# Substitutions in an antibody Fv against Fe2+ transport system protein A

The surface that this antibody Fv covers on Fe2+ transport system protein A takes in a short loop, two helical stretches and part of a strand. One helix carries lysine and arginine among its hydrophobic residues, the other carries glutamates, and the strand contributes a further arginine. All structures and binding effects described here are inferred by computation, and none has been measured.

Target sequence: MDLSHVSTHQKVLIKAIHAQNVLKKRLLSLGLSVGKTVEVVETSLQKNTIKLALGFSSVALRLEEAKLIEVEALS

Starting design: VH: QVQLQQSGPRLVRPSQTLSLTCAISGDSISKALRDWSWIRQSPSRGLEWLGRTDSRLGWTNDYAVSVKSRITVNPDTSRNQFTLQLNSVTPEDTALYYCARTSQLPPPAGFDYWGQGTLVTVSS VL: QSALTQPASVSGSPGQSITISCTGTSSDIGKYDDVSWYQQHPDKAPKVLLYDVSKRPSGVSSRFSGSKSGNTASLTISGLQAEDQADYHCSSDADGFEVVFGGGTKLTVL

Structure prediction before any mutation:
Amino acid sequence: MDLSHVSTHQKVLIKAIHAQNVLKKRLLSLGLSVGKTVEVVETSLQKNTIKLALGFSSVALRLEEAKLIEVEALS
Amino acid sequence: QVQLQQSGPRLVRPSQTLSLTCAISGDSISKALRDWSWIRQSPSRGLEWLGRTDSRLGWTNDYAVSVKSRITVNPDTSRNQFTLQLNSVTPEDTALYYCARTSQLPPPAGFDYWGQGTLVTVSS
Amino acid sequence: QSALTQPASVSGSPGQSITISCTGTSSDIGKYDDVSWYQQHPDKAPKVLLYDVSKRPSGVSSRFSGSKSGNTASLTISGLQAEDQADYHCSSDADGFEVVFGGGTKLTVL
Repeated sequence: MDLSHVSTHQKVLIKAIHAQNVLKKRLLSLGLSVGKTVEVVETSLQKNTIKLALGFSSVALRLEEAKLIEVEALS
Repeated sequence: QVQLQQSGPRLVRPSQTLSLTCAISGDSISKALRDWSWIRQSPSRGLEWLGRTDSRLGWTNDYAVSVKSRITVNPDTSRNQFTLQLNSVTPEDTALYYCARTSQLPPPAGFDYWGQGTLVTVSS
Repeated sequence: QSALTQPASVSGSPGQSITISCTGTSSDIGKYDDVSWYQQHPDKAPKVLLYDVSKRPSGVSSRFSGSKSGNTASLTISGLQAEDQADYHCSSDADGFEVVFGGGTKLTVL
């Protein structure tokens, strides 16, 4: 499944990143790489965004970007 | 149909700021999966990428090292446009300036839409 | 000075094939697979011919093909036609989230 369909408070493992070019490089620079575990902290339908926790930091993505990140549920 | 329409002054004096605007129709600057760039062309240097603004949350800009100290690219979501500011210009900044889009939408195709070009002359 | 090196000019006769080289470094062409080629006719904006080294956008003739080896990318135009007379530019992603262009190649058809 993709990251845009993950519920709040759910932890997932990143399996693949289907973004290309500059966007792929940008996602990697934010710490979003294959093998990382992330938790969905918040989803905003109004802003079309999803907020993720990565250890002690957080990252916000557009849902369109999150659709390009393939994940596997952990819990 | 995506169209990029450029505007701005064509003559700028040395040491002043060059400012150009690129208005977007048929697409939205605030959508993800797009980057918006300024590129210039001169006989001596050919095409030269200057910088981009990324439509991500929090807006991310990347600039060419050669101009990084003098350049700003600003999105304007309310007007669906983005601007170039290049400070402290010299005659070497005389060029034909283009705005252009990069898309991650399938199929991605490099800089797939370009503005009409604006010839900017920097002279006394 | 451009970051990527192209020949200043090339020429060919109608029906021939020609190749335009674009040489960079291990920090751009040698590292990234997003080389693009652009055709530019006089007084016109550039138009993308190839992206990702060898892929053609819809509407671009199969006479245009691309390849990459090491730090050098190549554009090949087969079955050369009069309307192919134009300037040709290569580009690549580079380290630091930059984009670099070649200096351009003027193609003259006979």

Numbering runs sequentially along each chain and follows no antibody scheme. On the target, the loop includes Gln20 and Asn21, the helical stretches span Val22 to Leu30 and Glu64 to Leu68, and the strand supplies Ala60 to Arg62. Each round modifies the working design, the best variant so far, and is judged against it.

## 1. Light-chain Asp93Asn

What happens when light-chain Asp93Asn removes a negative charge from CDR-L3? Predicted binding is reduced. The aspartate forms a salt bridge with target Lys25, while the asparagine variant cannot be placed reliably on the target. The charge pair may help anchor this particular design, which stays as it is.

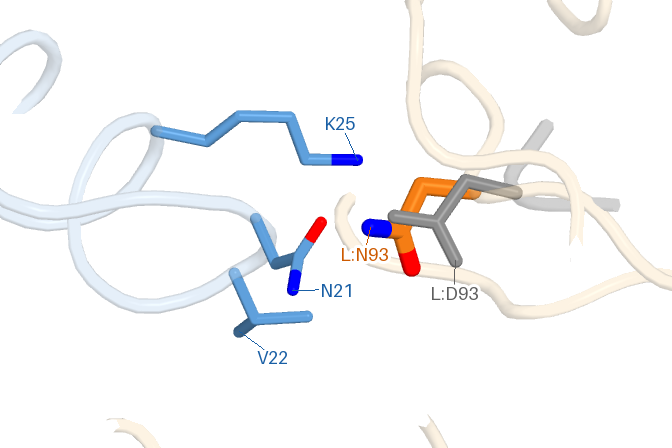
Light-chain Asp93Asn, with the old side chain in gray, the new one in orange, and target Asn21, Val22 and Lys25 in blue. Dashes in these pictures mark polar contacts in a single prediction; some don't hold up in repeat predictions, and the text doesn't count them.

## 2. Heavy-chain Leu57Met

How does a more flexible hydrophobic side chain, heavy-chain Leu57Met, fare in CDR-H2? Predicted binding is essentially unchanged, and leucine stays. Leucine rests against target Thr49 and Ala60, whereas methionine makes no lasting contact, so that packing appears to contribute little.

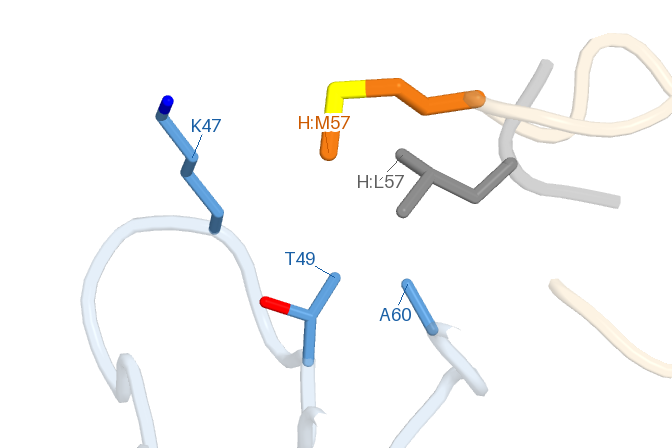
Heavy-chain Leu57Met beside target Lys47, Thr49 and Ala60.

## 3. Heavy-chain Lys31Arg/Ala32Ser

What do two conservative CDR-H1 substitutions, heavy-chain Lys31Arg/Ala32Ser, do together? They reduce predicted binding and are set aside. Heavy-chain Lys31 only grazes target Arg62, while Ala32 beside it sits against target Arg62 and Glu64. Serine's hydroxyl may fit poorly there, but the variant's position is uncertain and the two effects cannot be separated.

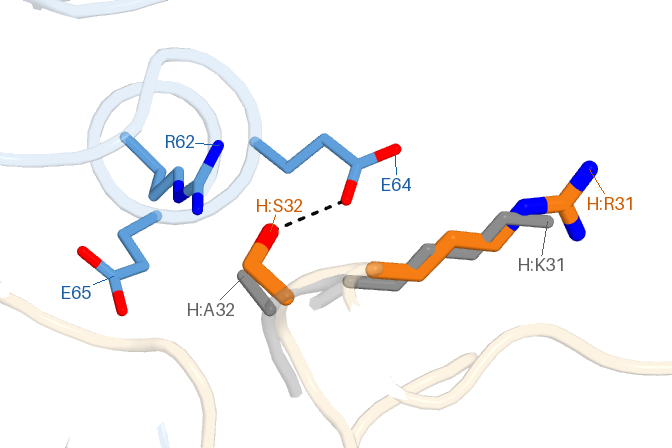
Heavy-chain Lys31Arg/Ala32Ser with target Arg62, Glu64 and Glu65.

## 4. Light-chain Phe97Tyr/Val99Trp

What follows when light-chain Phe97Tyr/Val99Trp adds aromatic bulk to CDR-L3? Predicted binding is improved, and this becomes the working design. Tyrosine keeps phenylalanine's contacts with target Lys25 and Arg26 and also reaches Val22. Tryptophan lies against target Asn21, where valine had no consistent partner.

Elsewhere, light-chain Asp34 gains a hydrogen bond to the backbone of target Asn21, and heavy-chain Pro108 and Leu57 now meet target Gln20 and Arg62, respectively. Fuller coverage of the target loop plausibly helps, though the credit belongs to the pair.

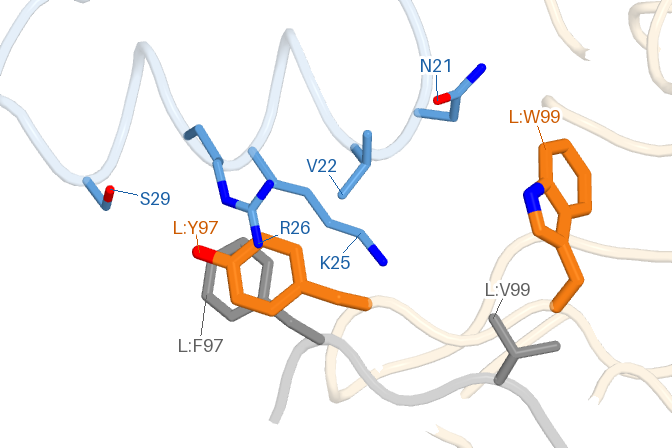
Light-chain Phe97Tyr/Val99Trp with target Asn21, Val22, Lys25, Arg26 and Ser29.

## 5. Heavy-chain Ala32Leu

What does a larger hydrophobic side chain, heavy-chain Ala32Leu, do in CDR-H1? It reduces predicted binding, so alanine remains. Alanine fits against target Arg62 and Glu64, and with leucine no dependable arrangement emerges. The space may hold little more than a methyl group.

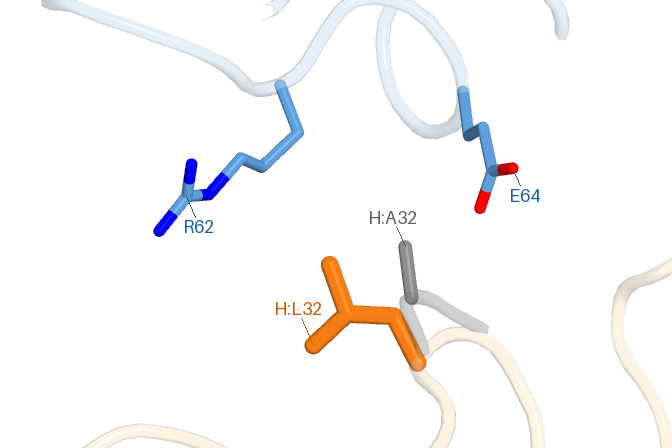
Heavy-chain Ala32Leu next to target Arg62 and Glu64.

## 6. Heavy-chain Arg56Lys

How does CDR-H2 respond when heavy-chain Arg56Lys exchanges one positive residue for another? Predicted binding is greatly reduced, and arginine stays. It lies along target Leu23, Arg26 and Glu65, despite sharing a positive charge with Arg26. The lysine variant has no well-defined placement. Lysine perhaps keeps the repulsion while losing the broad, flat group that provides packing.

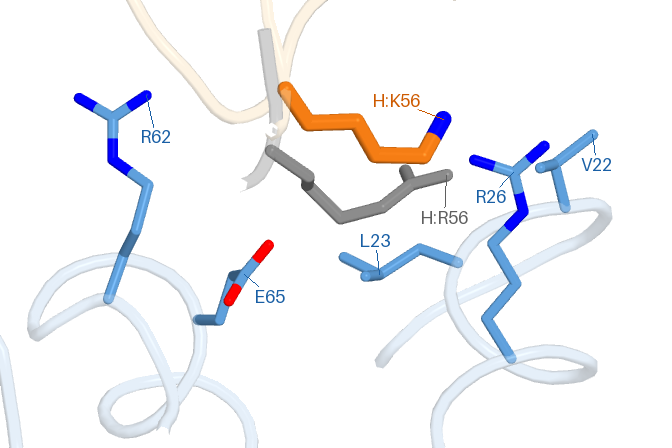
Heavy-chain Arg56Lys among target Val22, Leu23, Arg26, Arg62 and Glu65.

## 7. Heavy-chain Leu57Ile/Thr60Tyr

And what of heavy-chain Leu57Ile/Thr60Tyr, in the same loop? The pair sharply reduces predicted binding and is dropped. In the working design, the leucine touches target Thr49, Ala60, Leu61 and Arg62, and the threonine touches target Arg26. The variant's contacts are unresolved, so either isoleucine's branching near the backbone or tyrosine's bulk could be responsible.

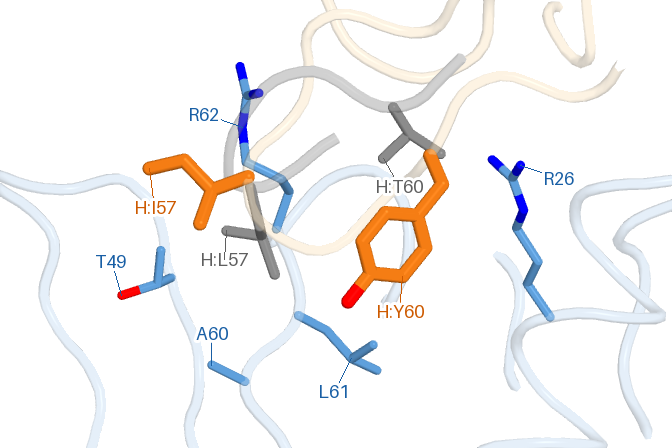
Heavy-chain Leu57Ile/Thr60Tyr with target Arg26, Thr49, Ala60, Leu61 and Arg62.

## 8. Heavy-chain Leu57Pro

What if heavy-chain Leu57Pro stiffens CDR-H2? Predicted binding is reduced, and leucine is retained. Its packing along the target strand gives way to an uncertain fit. Since methionine is tolerated without firm contacts, the likelier cause is proline's constraint on the backbone.

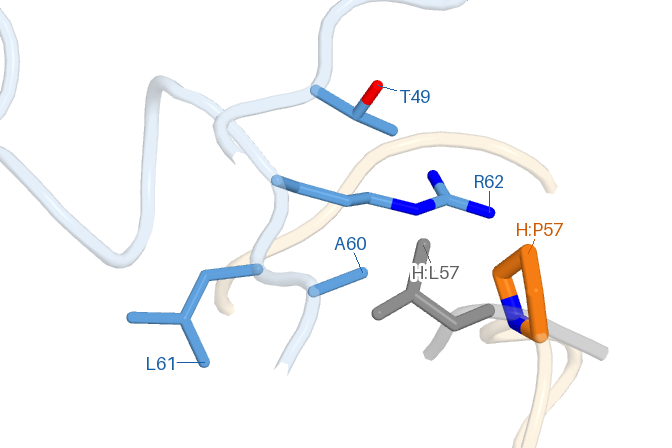
Heavy-chain Leu57Pro beside target Thr49, Ala60, Leu61 and Arg62.

## 9. Heavy-chain Ala32Asp

How does a negative charge in CDR-H1, heavy-chain Ala32Asp, play out? The reduction in predicted binding is large, and alanine stays. Alanine's neighbor, target Arg62, might offer a salt bridge, but its other neighbor is target Glu64. The variant finds no convincing position, possibly through both crowding and repulsion.

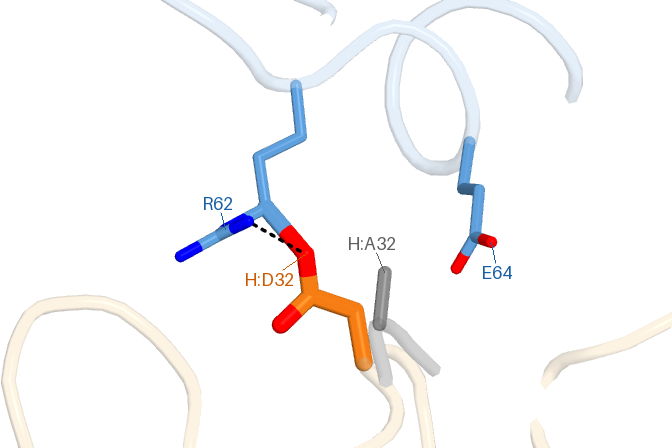
Heavy-chain Ala32Asp with target Arg62 and Glu64.

## 10. Heavy-chain Lys31Asp/light-chain Tyr97Ala

What comes of reversing a charge and removing a ring with heavy-chain Lys31Asp/light-chain Tyr97Ala? Predicted binding is strongly reduced, and neither is kept. The lysine merely brushes target Arg62, whereas the tyrosine covers target Val22, Lys25 and Arg26. That makes the lost ring the more obvious suspect, but the new complex is poorly defined and the charge reversal may also count.

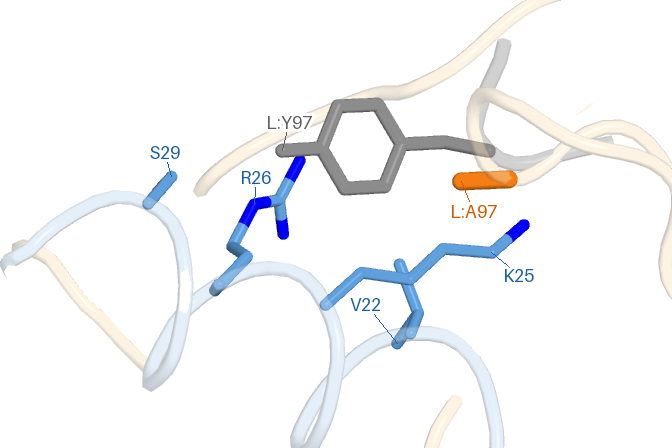
Light-chain Tyr97Ala, with the variant overlaid on the earlier design's pose, near target Val22, Lys25, Arg26 and Ser29.

## 11. Heavy-chain Arg56Trp

What happens when heavy-chain Arg56Trp trades a charge for an aromatic ring system? Predicted binding improves, and tryptophan enters the working design. It keeps arginine's contacts with target Leu23, Arg26 and Glu65 and adds Leu27, Leu30 and Leu61. A broad, neutral side chain probably suits this leucine cluster while relieving repulsion from Arg26.

The gain comes despite some losses. Heavy-chain Ser55 gives up its backbone hydrogen bond to target Arg62, and heavy-chain Leu57 leaves target Ala60 and Arg62.

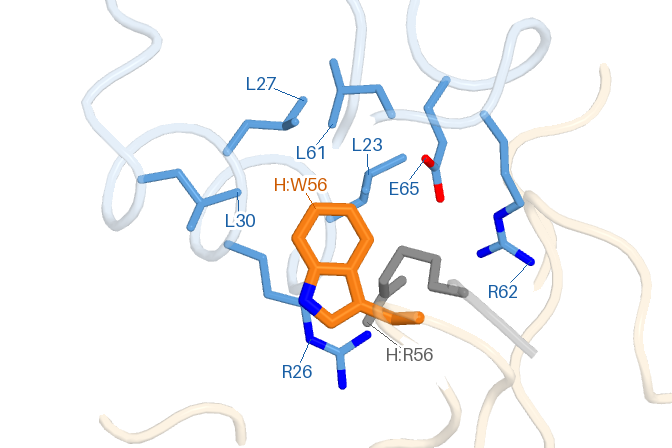
Heavy-chain Arg56Trp among target Leu23, Arg26, Leu27, Leu30, Leu61 and Glu65.

## 12. Heavy-chain Ala32Asp

With that tryptophan in place, how does heavy-chain Ala32Asp fare? Once more predicted binding is greatly reduced, and the substitution is dropped. Alanine still abuts target Arg62 and Glu64, and the variant cannot be positioned with confidence. The change in CDR-H2 seems to leave this constraint intact.

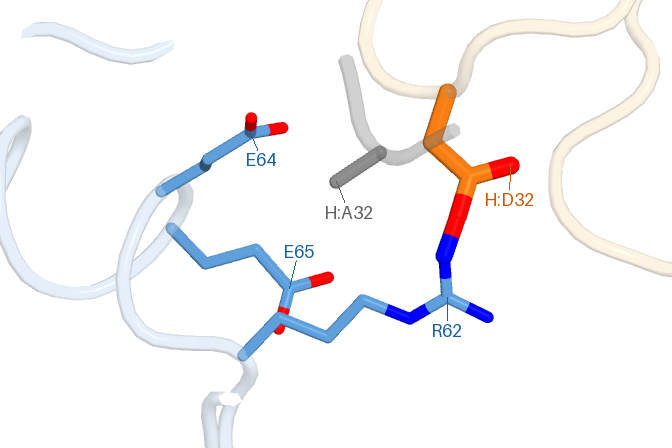
Heavy-chain Ala32Asp near target Arg62, Glu64 and Glu65.

## 13. Heavy-chain Asp54Gly/light-chain Asp52Glu

What is the effect of heavy-chain Asp54Gly/light-chain Asp52Glu, in CDR-H2 and CDR-L2? Predicted binding is sharply reduced, so both aspartates stay. Glycine forfeits a salt bridge to target Arg26, while glutamate preserves a hydrogen bond to target Gln20.

Nearby contacts shift too. Heavy-chain Trp56 exchanges target Arg26 and Leu30 for Val22, heavy-chain Leu57 picks up target Leu23 and Arg26, and light-chain Asp34 loses its hydrogen bond to target Asn21. The missing salt bridge and a looser CDR-H2 are plausible causes, although neither substitution is tested alone.

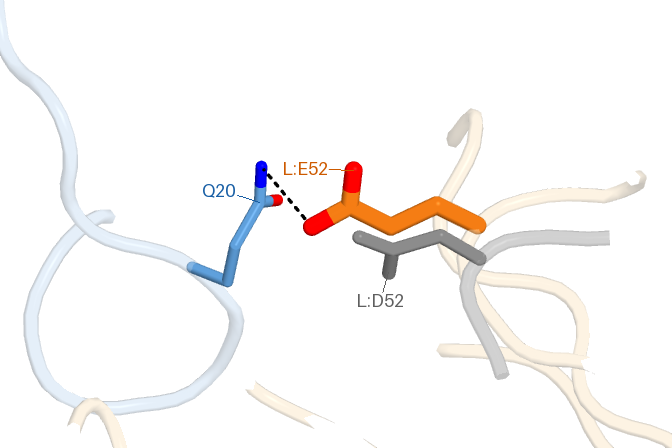
Light-chain Asp52Glu beside target Gln20.

## 14. Heavy-chain Ala32Glu

What does an acid with longer reach, heavy-chain Ala32Glu, do? It greatly reduces predicted binding and is not adopted. No clear arrangement replaces alanine's fit against target Arg62 and Glu64. The extra length presumably solves neither the crowding nor the closeness of like charges.

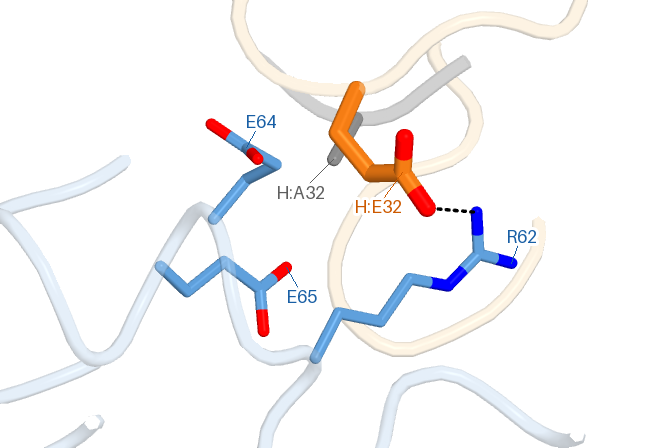
Heavy-chain Ala32Glu with target Arg62, Glu64 and Glu65.

## 15. Heavy-chain Ala32Leu/light-chain Tyr97Phe

How does heavy-chain Ala32Leu/light-chain Tyr97Phe, adding bulk in one place and removing a hydroxyl in another, turn out? Predicted binding is much reduced, and the working design stands. Alanine meets target Arg62 and Glu64, and tyrosine meets target Val22 and Lys25, but their replacements cannot be located reliably. Leucine alone is unfavorable in round 5, so this says little about the hydroxyl.

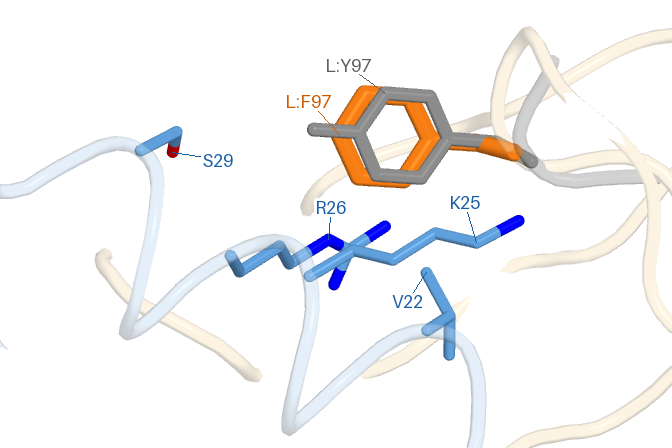
Light-chain Tyr97Phe with target Val22, Lys25, Arg26 and Ser29.

## 16. Heavy-chain Ala32Leu

What, then, does heavy-chain Ala32Leu do by itself in this design? Predicted binding is again greatly reduced, and alanine stays. Its packing against target Arg62 and Glu64 gives way to an unsettled complex. Leucine is thus enough for a large loss even with light-chain Tyr97 intact.

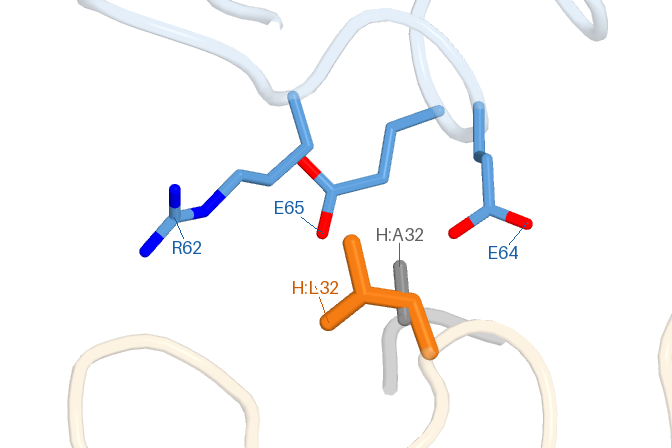
Heavy-chain Ala32Leu near target Arg62, Glu64 and Glu65.

## 17. Light-chain Asp93Asn

How does light-chain Asp93Asn behave in the present working design? This time predicted binding is improved, and asparagine is carried forward. Aspartate's salt bridge to target Lys25 and contact with Asn21 are replaced by a hydrogen bond to Lys25. Heavy-chain Leu33 gains contact with target Leu68, while light-chain Asp34 loses its hydrogen bond to target Asn21 and light-chain Tyr97 leaves target Val22.

These contacts do not clearly explain the reversal from round 1. Perhaps the aromatic residues added since then make the charge pair dispensable.

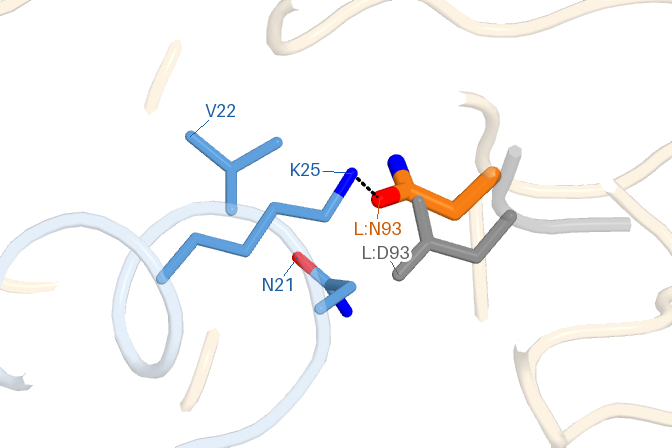
Light-chain Asp93Asn beside target Asn21, Val22 and Lys25.

## 18. Heavy-chain Gln104Leu

What happens when heavy-chain Gln104Leu replaces an amide with hydrocarbon in CDR-H3? Predicted binding is greatly reduced, and glutamine stays. Glutamine hydrogen-bonds to the backbone of target Gln20 and rests against Gln20 and Leu23, whereas leucine keeps only the Gln20 packing.

Light-chain Tyr32 gains contact with target Asn21, but heavy-chain Arg52, light-chain Asp52 and light-chain Trp99 lose their interactions with target Val22, Gln20 and Asn21, respectively. The amide probably helps align the binder on the target loop.

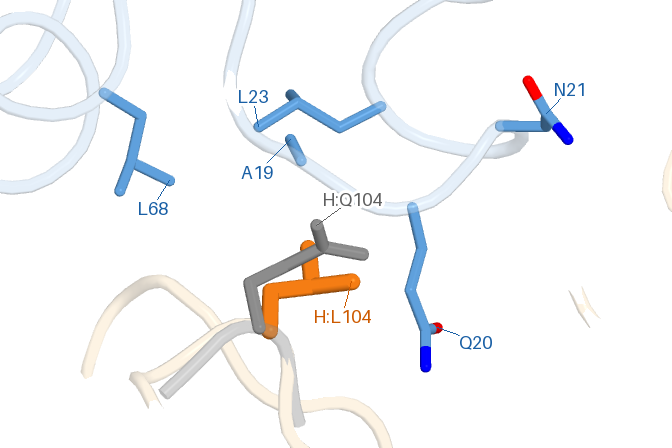
Heavy-chain Gln104Leu with target Ala19, Gln20, Asn21, Leu23 and Leu68.

## The resulting design and the target's preferences

The best design in the series: VH: QVQLQQSGPRLVRPSQTLSLTCAISGDSISKALRDWSWIRQSPSRGLEWLGRTDSWLGWTNDYAVSVKSRITVNPDTSRNQFTLQLNSVTPEDTALYYCARTSQLPPPAGFDYWGQGTLVTVSS VL: QSALTQPASVSGSPGQSITISCTGTSSDIGKYDDVSWYQQHPDKAPKVLLYDVSKRPSGVSSRFSGSKSGNTASLTISGLQAEDQADYHCSSNADGYEWVFGGGTKLTVL

It carries heavy-chain Arg56Trp and light-chain Asp93Asn/Phe97Tyr/Val99Trp. Predicted binding is greatly improved over the start, and the interface is modelled with moderate confidence.

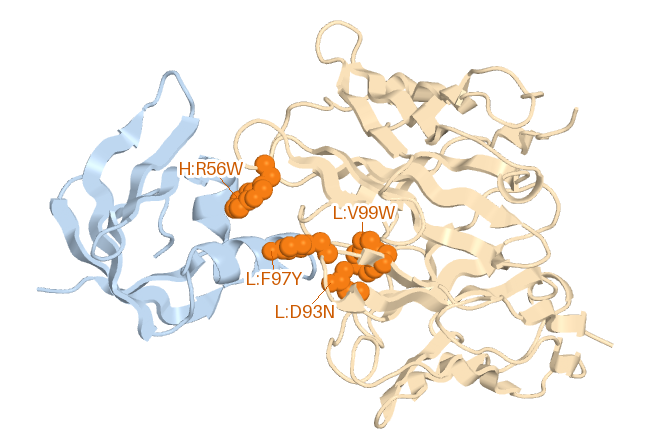
The whole final complex, with the target in pale blue, the binder in pale orange and the side chains that differ from the start as orange spheres.

So what does this target want from a binder? The predictions favor a large, neutral aromatic at heavy-chain position 56, against target Leu23, Leu27, Leu30 and Leu61. They also favor light-chain Tyr97 and Trp99 together, covering target Lys25, Arg26 and Asn21.

Around that packing, the favored design supplies polar partners: heavy-chain Asp54 and Asp62 for target Arg26, and heavy-chain Gln104 and light-chain Asp52 for target Gln20. Light-chain position 93 partners target Lys25, with aspartate preferred at the start and asparagine once the aromatics are present.

The predictions favor keeping heavy-chain Ala32 small and uncharged against target Arg62 and Glu64. On the heavy chain, they argue against bulk or acid at position 32, lysine at 56, proline at 57 and leucine at 104, and, less directly, against giving up the acid at 54.